Scientist: How does an antibody grip a site with so little to hold? This patch of an ASCH domain-containing protein from Pseudomonadaceae offers an alanine-rich helix with a glutamate, neighbouring loops and a strand with exposed backbone.

The target sequence is: MTTITLPDCAATAFAAEGITLICLPAAGAEPPAVPGEPITLNAAAPYGKTRQLGTAKVTSVMRARLESISDNDILAAGFPNWTRFSADWTTLHGAKGFAWDVDPEAWFIRIEVAA

The starting antibody Fv is: VH: QVQLQESGPGLVKPSETLSLTCTVSGGSISSRQYLWGWIRQPPGKGLEWIGSINLFGYALYNPSLKSRVTISVDTSKNQFSLKMNSMTAADTAVYYCARLRRESVSSSSYFPRTFFDYWGQGTLVTVSS VL: QSALTQPPSVSGAPGQRVAISCTGSSAKSYFVFGVHWYQQLPRTAPKLLIYGNSERPSGVPDRFSGSQSGTSASLVITGLQPEDEADYFCQSFDLDTVARVFGTGTKVTVL

A model of the two together, with the target as the first chain:
Amino acid sequence: MTTITLPDCAATAFAAEGITLICLPAAGAEPPAVPGEPITLNAAAPYGKTRQLGTAKVTSVMRARLESISDNDILAAGFPNWTRFSADWTTLHGAKGFAWDVDPEAWFIRIEVAA
Amino acid sequence: QVQLQESGPGLVKPSETLSLTCTVSGGSISSRQYLWGWIRQPPGKGLEWIGSINLFGYALYNPSLKSRVTISVDTSKNQFSLKMNSMTAADTAVYYCARLRRESVSSSSYFPRTFFDYWGQGTLVTVSS
Amino acid sequence: QSALTQPPSVSGAPGQRVAISCTGSSAKSYFVFGVHWYQQLPRTAPKLLIYGNSERPSGVPDRFSGSQSGTSASLVITGLQPEDEADYFCQSFDLDTVARVFGTGTKVTVL
């Protein structure tokens, strides 16, 4: 089962209301998830560990330029605005060459929070 | 039919720690669909969310209370609990436990939502010296 | 205090229509995740009345309806009955502060 660790803002939003979008860098041609599959969502924990937040079902996976993300998508991903989204993105992915300001391609993974 | 029941002391001295337990019956606390919350209501006043927790123990707290609140879940006992440190007279209130139902976005909504679908009867906690 | 403002009281005669507003203090994401409404009869716990802006759980009469537009939500009671005399609270989630927020509450009085 695919496991995705959410950044703090998204993990908190998942824990509260849920989220419907996950964005990950598109490092290669293979999508990180398959429509219809269950995935496990984690948050960071002390000492480099993770802890489970819950599970979700993937409804679609699309590849697009990160800059194409809409305001509604930023909210759906669990971020209140672009400033927080882009800061968390670069913190998590910048060291691997996917800082937001290079406008990398990203996977837009739509999910249904468990019912 | 699910039922929630608060238990704990009704009188707490200033600076002491409140400890409440909510017992869930007629349903399981281990469902992924639900979160478990605490809400309080000072006499004659409105409702204030304290915090919530999921079956995996991931808790979320009202920022105004976060420094002195801990919520925990015990799935083996079908219970969740509230601890609130450093109680003052301003903390005198009816304390409710409640279930949060998580709804799918399969409706016309772009976003998921959660809401309190079942509440306990409430327990009055008085903070008095 | 609460970021969701409601009128302190509204009143109506039996059979009349009353409306309760629930207004966010900012244009932020208060209503992205929907608005929920709770009825609190005297000396009882709150009870879910409306969820997701307009959905009625089983057992709630259709004289209760909800809507949301812009930074405001509304609960409407048509055909007001004496048993509707209660406090009504809206509730939403503020993504900026990461808090569930209840409205200030509205007392409905049936004349």
């Amino acid at each position: 089962m695919t496991t995705i660790t959410l950044p703090d803002c998204a993990a908190t939003a998942f824990a509260a209301e849920g989220i419907t979008l996950i964005c990950l860098p598109a490092a290669g041609a293979e999508p990180p998830a398959v429509p219809g599959e269950p995935i496990t969502l984690n948050a960071a924990a002390p000492y480099g560990k993770t802890r489970q937040l819950g599970t979700a079902k993937v409804t679609s996976v699309m590849r697009a330029r990160l800059e194409s993300i809409s305001d509604n998508d930023i909210l759906a991903a669990g971020f209140p605005n672009w400033t927080r989204f882009s800061a968390d993105w670069t913190t998590l992915h910048g060291a691997k060459g996917f800082a937001w300001d290079v406008d990398p391609e990203a996977w837009f993974i739509r999910i249904e929070v468990a019912a | 039919q699910v039922q929630l029941q608060e238990s704990g002391p009704g009188l707490v001295k200033p600076s002491e720690t409140l400890s409440l337990t909510c017992t869930v019956s007629g349903g399981s606390i281990s469902s992924r669909q639900y979160l478990w919350g605490w809400i309080r209501q000072p006499p004659g006043k409105g409702l204030e969310w304290i915090g919530s927790i999921n079956l995996f123990g991931y808790a979320l707290y009202n920022p105004s209370l976060k420094s002195r609140v801990t919520i925990s879940v015990d799935t083996s006992k079908n219970q969740f609990s509230l601890k609130m440190n450093s109680m003052t007279a301003a903390d005198t209130a009816v304390y409710y436990c409640a279930r949060l139902r998580r709804e799918s976005v399969s409706s016309s909504s772009y976003f998921p939502r959660t809401f309190f679908d079942y509440w306990g009867q409430g327990t009055l906690v008085t903070v008095s010296s | 205090q609460s970021a969701l403002t409601q009128p302190p009281s509204v009143s109506g005669a039996p059979g009349q229509r009353v409306a309760i507003s629930c207004t966010g203090s900012s244009a932020k994401s208060y209503f992205v995740f929907g608005v929920h409404w709770y009825q609190q009869l005297p000396r009882t716990a709150p009870k879910l009345l409306i969820y997701g802006n307009s959905e009625r759980p089983s057992g709630v009469p259709d004289r209760f309806s909800g809507s949301q537009s812009g930074t405001s939500a509304s609960l409407v009671i048509t055909g007001l009955q004496p048993e509707d005399e209660a406090d009504y609270f809206c509730q939403s989630f503020d993504l900026d502060t990461v808090a569930r927020v209840f409205g200030t509450g509205t007392k409905v009085t049936v004349l």

Colleague: Small side chains call for a close fit, and exposed backbone offers hydrogen bonds. In the starting model, heavy-chain CDR-H2 lies along the target strand from R51 to G54, while CDR-H3 and light-chain CDR-L3 meet the helix around target A16 and E17. Numbering is sequential along each chain. Every structure and outcome here is computed, and none is measured.

Scientist: Is heavy-chain Y58->L a gain or a loss for binding?

Colleague: A large predicted loss. This CDR-H2 tyrosine rests against target A15, A43, R51 and L53, bridging helix and strands. With leucine, the model finds no convincing placement for the antibody, so I can only infer that the broad ring matters. The starting design remains the running best.

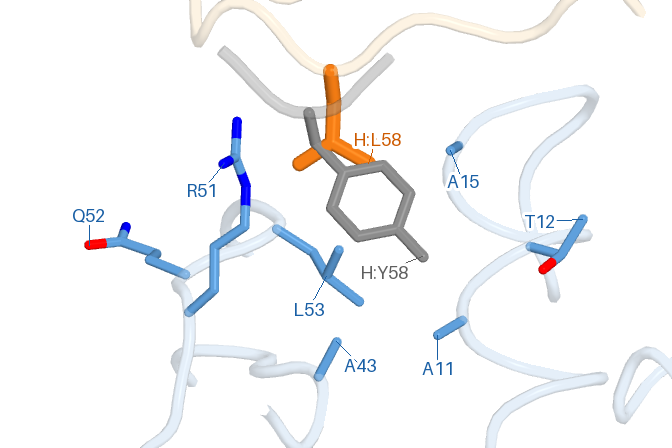
Heavy-chain Y58->L near target A15, A43, R51 and L53, with the old side chain gray, the new one orange and target residues blue. Only one of the repeated predictions is pictured each time, with dashes for its possible hydrogen bonds; the discussion ignores those that don't recur across predictions.

Scientist: What's the effect of light-chain D94->V?

Colleague: Positive, in the prediction. Neither residue makes a lasting target contact from this CDR-L3 position, so the contacts don't explain it. Removing a charge or influencing the loop's shape might help indirectly. The valine joins the running best.

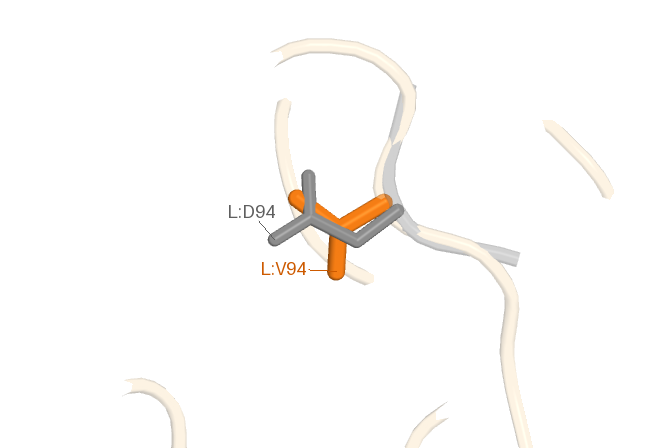
Light-chain D94->V, with no target residue near enough to draw.

Scientist: I'm deciding whether to order heavy-chain Y110->W. Better or worse than the running best?

Colleague: Neither; predicted binding is about the same. In CDR-H3, tyrosine touches target N72 and hydrogen-bonds to D73. Tryptophan gives up that bond and covers N72 and A76, while heavy-chain R102 loses contact with target V113, and heavy-chain F111 with target N72. The exchanges may cancel, and tyrosine stays.

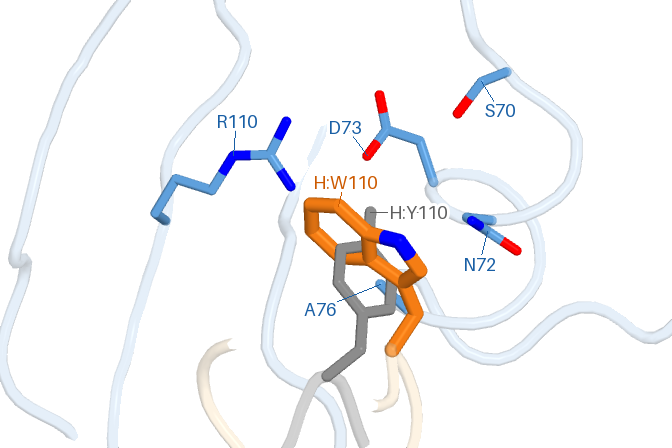
Heavy-chain Y110->W near target N72, D73 and A76.

Scientist: How does heavy-chain L35->M + F56->Q affect recognition?

Colleague: Modelled recognition suffers. Position 35 in CDR-H1 only grazes target A15 and A16 with either residue. In CDR-H2, phenylalanine lies against target Q52 and G54, whereas glutamine just brushes R51 and L53. Glycine leaves backbone open for a flat ring to cover, so I suspect the missing ring, but the replacements aren't separated. Neither is kept.

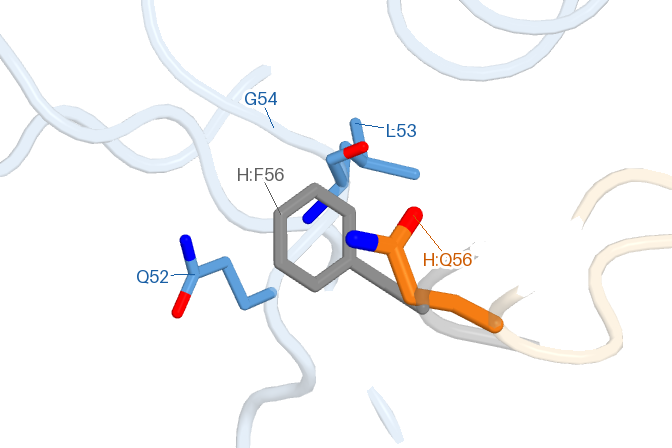
Heavy-chain F56->Q near target Q52, L53 and G54.

Scientist: Describe the change in affinity from heavy-chain S104->T.

Colleague: Predicted affinity holds steady. This CDR-H3 serine skims target E112, V113 and A115, and threonine skims only E112. The added methyl apparently finds nothing to fill, so serine remains.

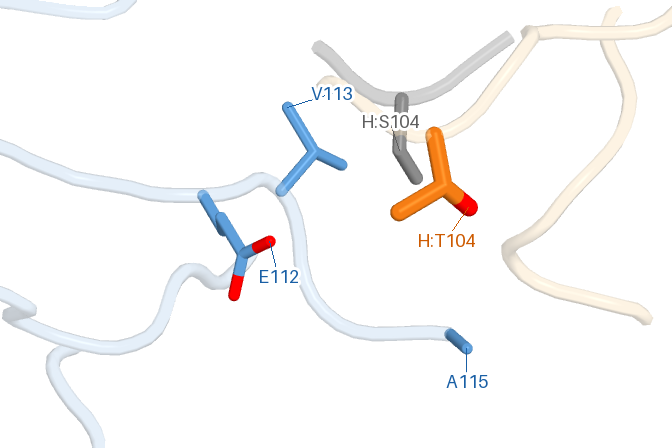
Heavy-chain S104->T near target E112, V113 and A115.

Scientist: Would you call heavy-chain L55->N + G57->E a gain or a loss?

Colleague: A gain, by prediction. Position 55 has no persistent target contact either way. Position 57 goes from glancing contact with target R51 to a backbone hydrogen bond with it, and heavy-chain F56 makes one too. Both appear in the starting model but not in the running best, so they are regained. Glutamate near arginine may be favorable, though no salt bridge appears. Both CDR-H2 replacements carry forward and share the credit.

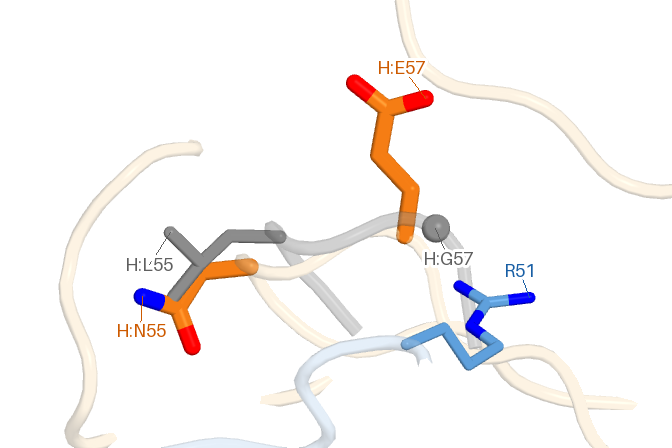
Heavy-chain L55->N + G57->E near target R51.

Scientist: And the effect of light-chain L95->V?

Colleague: Negative, as computed. Leucine reaches from CDR-L3 to target A13, G78, F79 and P80, spanning the helix and a loop. Valine retains only P80. Heavy-chain L60 also loses target A15, and light-chain V98 loses target T12. Valine is nonpolar too, but probably too short, so leucine stays.

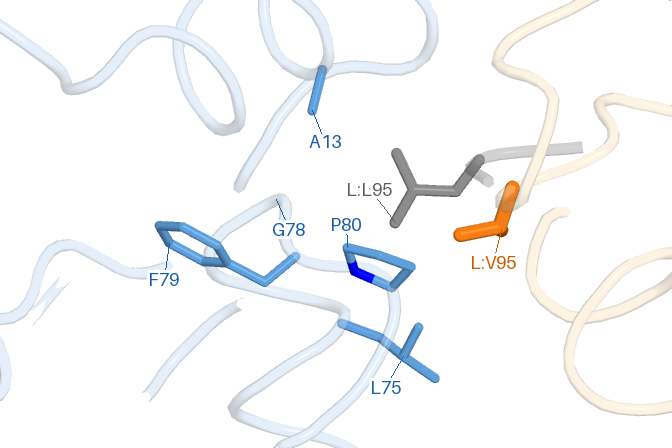
Light-chain L95->V near target A13, G78, F79 and P80.

Scientist: If I order light-chain V98->P, should it bind better or worse?

Colleague: About the same is the expectation. Either residue sits against target T12, and with proline, heavy-chain T114 adds a hydrogen bond to the backbone of target A16. A compact nonpolar side chain seems sufficient at this CDR-L3 position. Valine is retained.

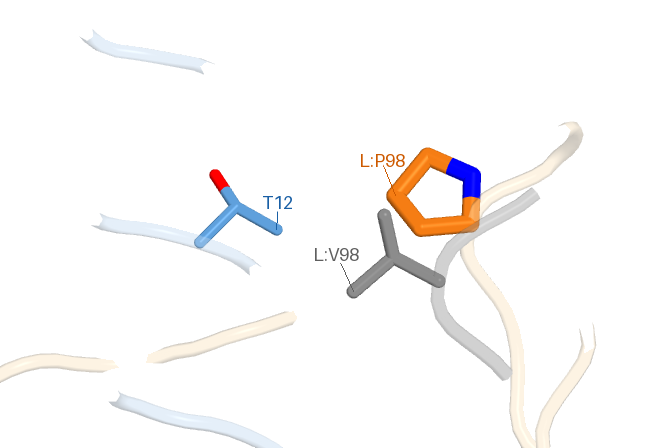
Light-chain V98->P beside target T12.

Scientist: Help me understand what heavy-chain R32->Q does to recognition.

Colleague: Predicted recognition improves greatly. The CDR-H1 arginine merely brushes target T55 and A114. Glutamine hydrogen-bonds to both the backbone and side chain of T55 and rests against V113. Heavy-chain Y58 picks up target A43, while heavy-chain R102 lets go of target V113. A shorter, neutral amide can both donate and accept hydrogen bonds, which plausibly suits this strand better than arginine does. This becomes the running best.

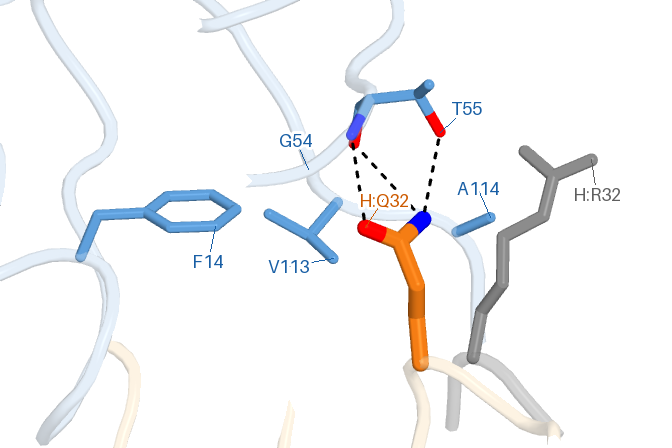
Heavy-chain R32->Q near target T55, V113 and A114.

Scientist: What happens to affinity with heavy-chain F111->L + light-chain R100->E?

Colleague: Predicted affinity falls. Leucine in CDR-H3 keeps target L75 and A76 but loses N72. The CDR-L3 arginine hydrogen-bonds to the backbone of target A16 and forms a salt bridge with E17; glutamate does neither and puts like charges together. Heavy-chain L35 gains target A16, but heavy-chain Y58 loses target A43 and light-chain L95 loses target A13. Repulsion is a likely contributor, though either replacement could hurt. Both are dropped.

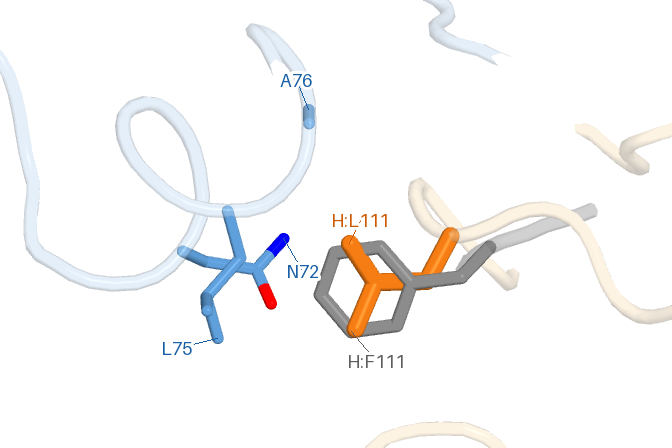
Heavy-chain F111->L near target N72, L75 and A76.

Scientist: Gain or loss for light-chain D96->S?

Colleague: Seemingly a wash, in the prediction. Aspartate in CDR-L3 hovers by target P80 and N81, and serine settles against P80. That closer contact brings no evident benefit, so aspartate stays.

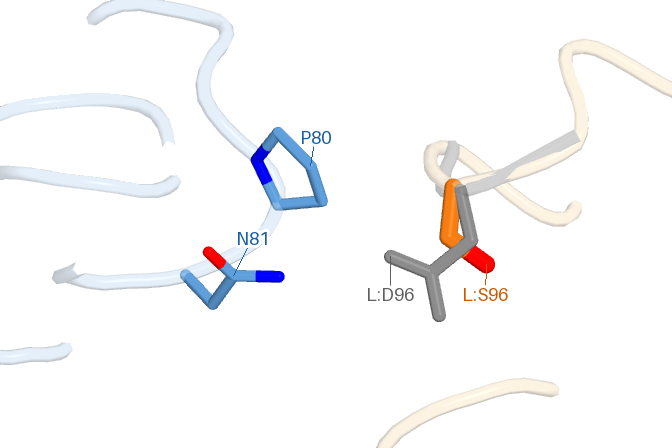
Light-chain D96->S near target P80 and N81.

Scientist: What does heavy-chain E103->L do?

Colleague: Neutral, as modelled. Neither residue engages the target consistently from this CDR-H3 position, so the leucine presumably has no partner to bury itself against. The running best is unchanged.

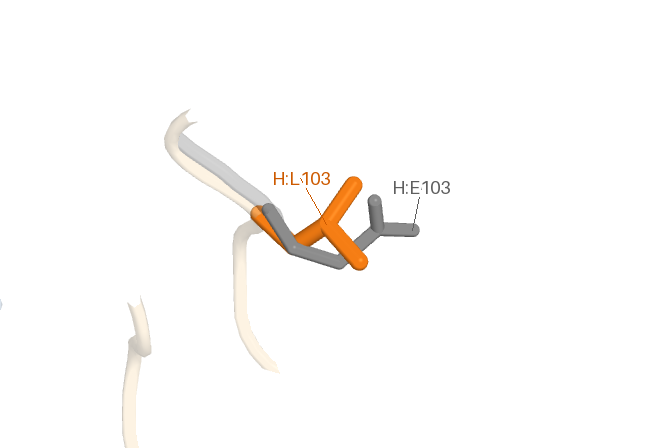
Heavy-chain E103->L, with no target residue within drawing range.

Scientist: Before I order heavy-chain Y58->I, is it better or worse than the running best?

Colleague: Worse; predicted binding drops. Isoleucine still touches target A15, R51 and L53, but misses A43. Heavy-chain N54 loses its hydrogen bond to the backbone of target L53, heavy-chain F56 loses its backbone bond to target R51, and light-chain L95 leaves target A13. A new bond from heavy-chain R102 to the backbone of target E17 doesn't compensate. The ring may help seat the whole CDR-H2 loop, and it stays.

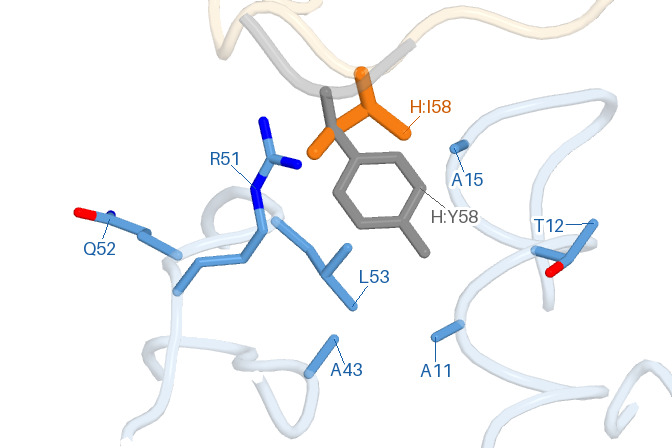
Heavy-chain Y58->I near target A15, A43, R51 and L53.

Scientist: How well is the target recognised with heavy-chain R102->K + light-chain R100->W?

Colleague: Recognition is predicted to suffer. Lysine in CDR-H3 preserves arginine's hydrogen bond to the backbone of target F14. Tryptophan leans on target A16 but forfeits the hydrogen bond there and the salt bridge to E17. Heavy-chain Y58 also loses target A43, and light-chain L95 loses target A13. Both variants lacking light-chain R100 fare worse, which suggests it matters, though each includes another replacement. The arginines remain.

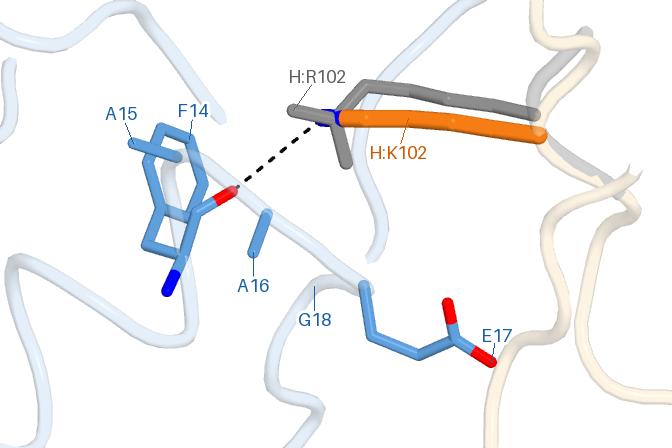
Heavy-chain R102->K near target F14, A15, A16 and E17.

Scientist: Describe how affinity responds to heavy-chain R102->M.

Colleague: Computed affinity falls. Methionine touches target G18 and V113 but cannot donate a hydrogen bond to the F14 backbone. Carbonyls near the end of a helix welcome a positively charged donor, and nonpolar contact seems a poor substitute. Arginine is kept.

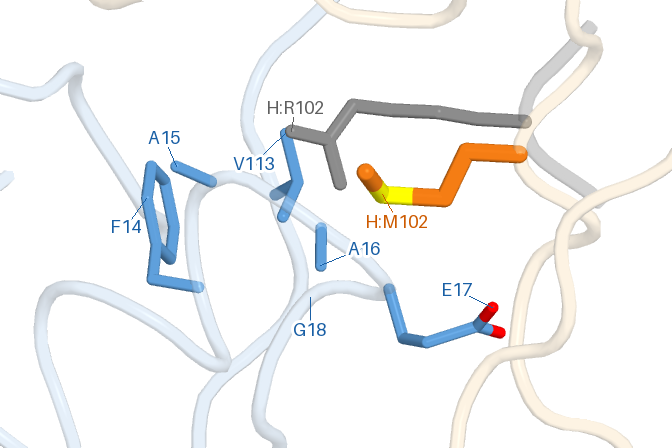
Heavy-chain R102->M near target F14, G18 and V113.

Scientist: Does light-chain K28->N + S29->I count as a gain or a loss?

Colleague: Neither, going by the prediction. These CDR-L1 positions have no stable hold on the target before or after. Light-chain V32 loses its contact with target L75, at no apparent overall cost. The pair is not adopted.

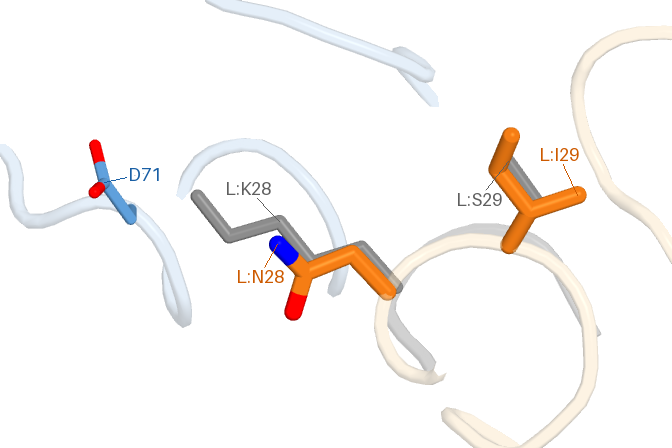
Light-chain K28->N + S29->I, with target D71 nearby.

Scientist: What's the effect of heavy-chain Y58->M?

Colleague: Negative, the model predicts. Methionine keeps target A15 but loses A43, R51 and L53. Heavy-chain N54 again loses its bond to the target L53 backbone, and light-chain L95 loses target A13, although heavy-chain P112 gains target I19. Like leucine and isoleucine, methionine seems unable to stand in for the broad, rigid ring. Tyrosine stays.

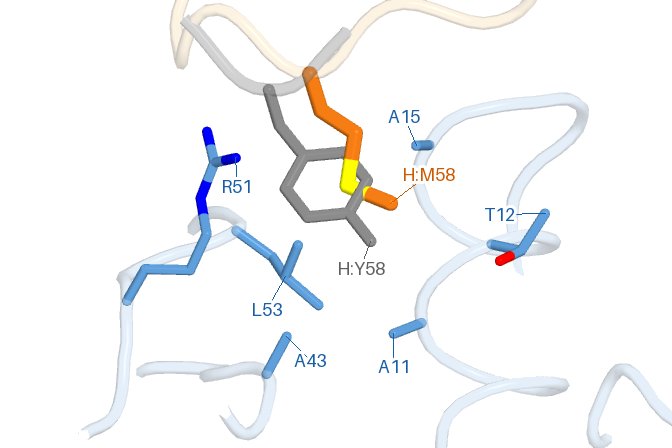
Heavy-chain Y58->M near target A15, A43, R51 and L53.

Scientist: Which design comes out best overall?

Colleague: The one carrying heavy-chain R32->Q + L55->N + G57->E and light-chain D94->V. It is predicted to bind far better than the start, with a confidently modelled interface.

Its sequence is: VH: QVQLQESGPGLVKPSETLSLTCTVSGGSISSQQYLWGWIRQPPGKGLEWIGSINNFEYALYNPSLKSRVTISVDTSKNQFSLKMNSMTAADTAVYYCARLRRESVSSSSYFPRTFFDYWGQGTLVTVSS VL: QSALTQPPSVSGAPGQRVAISCTGSSAKSYFVFGVHWYQQLPRTAPKLLIYGNSERPSGVPDRFSGSQSGTSASLVITGLQPEDEADYFCQSFVLDTVARVFGTGTKVTVL

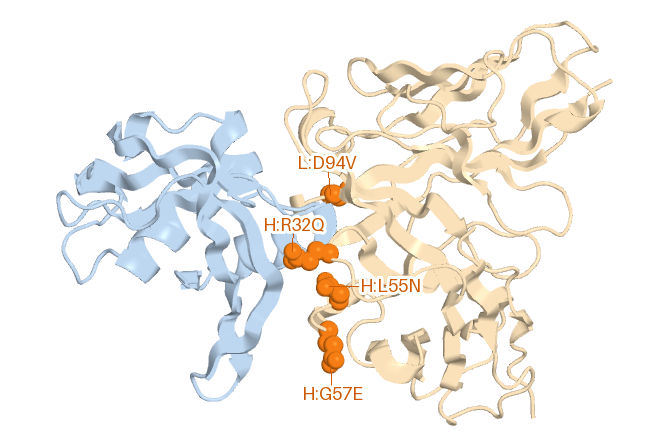
The whole final complex, with the target pale blue, the binder pale orange and side chains that differ from the start as orange spheres.

Scientist: So what does this target want from a binder?

Colleague: Along the target strand, the predictions favor a neutral amide at heavy-chain 32 for target T55, and tyrosine at heavy-chain 58 to bridge target A15, A43, R51 and L53. Heavy-chain N54, F56 and E57 supply hydrogen bonds to target L53 and R51, and the F56 ring probably helps by covering target G54.

Around the helix, they favor a donor at heavy-chain 102 for the target F14 backbone, and probably arginine at light-chain 100 for target A16 and E17, with heavy-chain T114 also bonding to E17. Light-chain 95 wants leucine's reach across target A13 and G78 to P80. Heavy-chain F111 covers target N72, L75 and A76, though its contribution isn't isolated. Light-chain V94 is favored for reasons the contacts leave open.

The replacements at heavy-chain 103, 104 and 110 and light-chain 28, 29, 96 and 98 make little predicted difference. The predictions argue against aliphatic side chains at heavy-chain 58, shortening light-chain 95, removing the donor at heavy-chain 102 and, more tentatively, placing a negative charge beside target E17.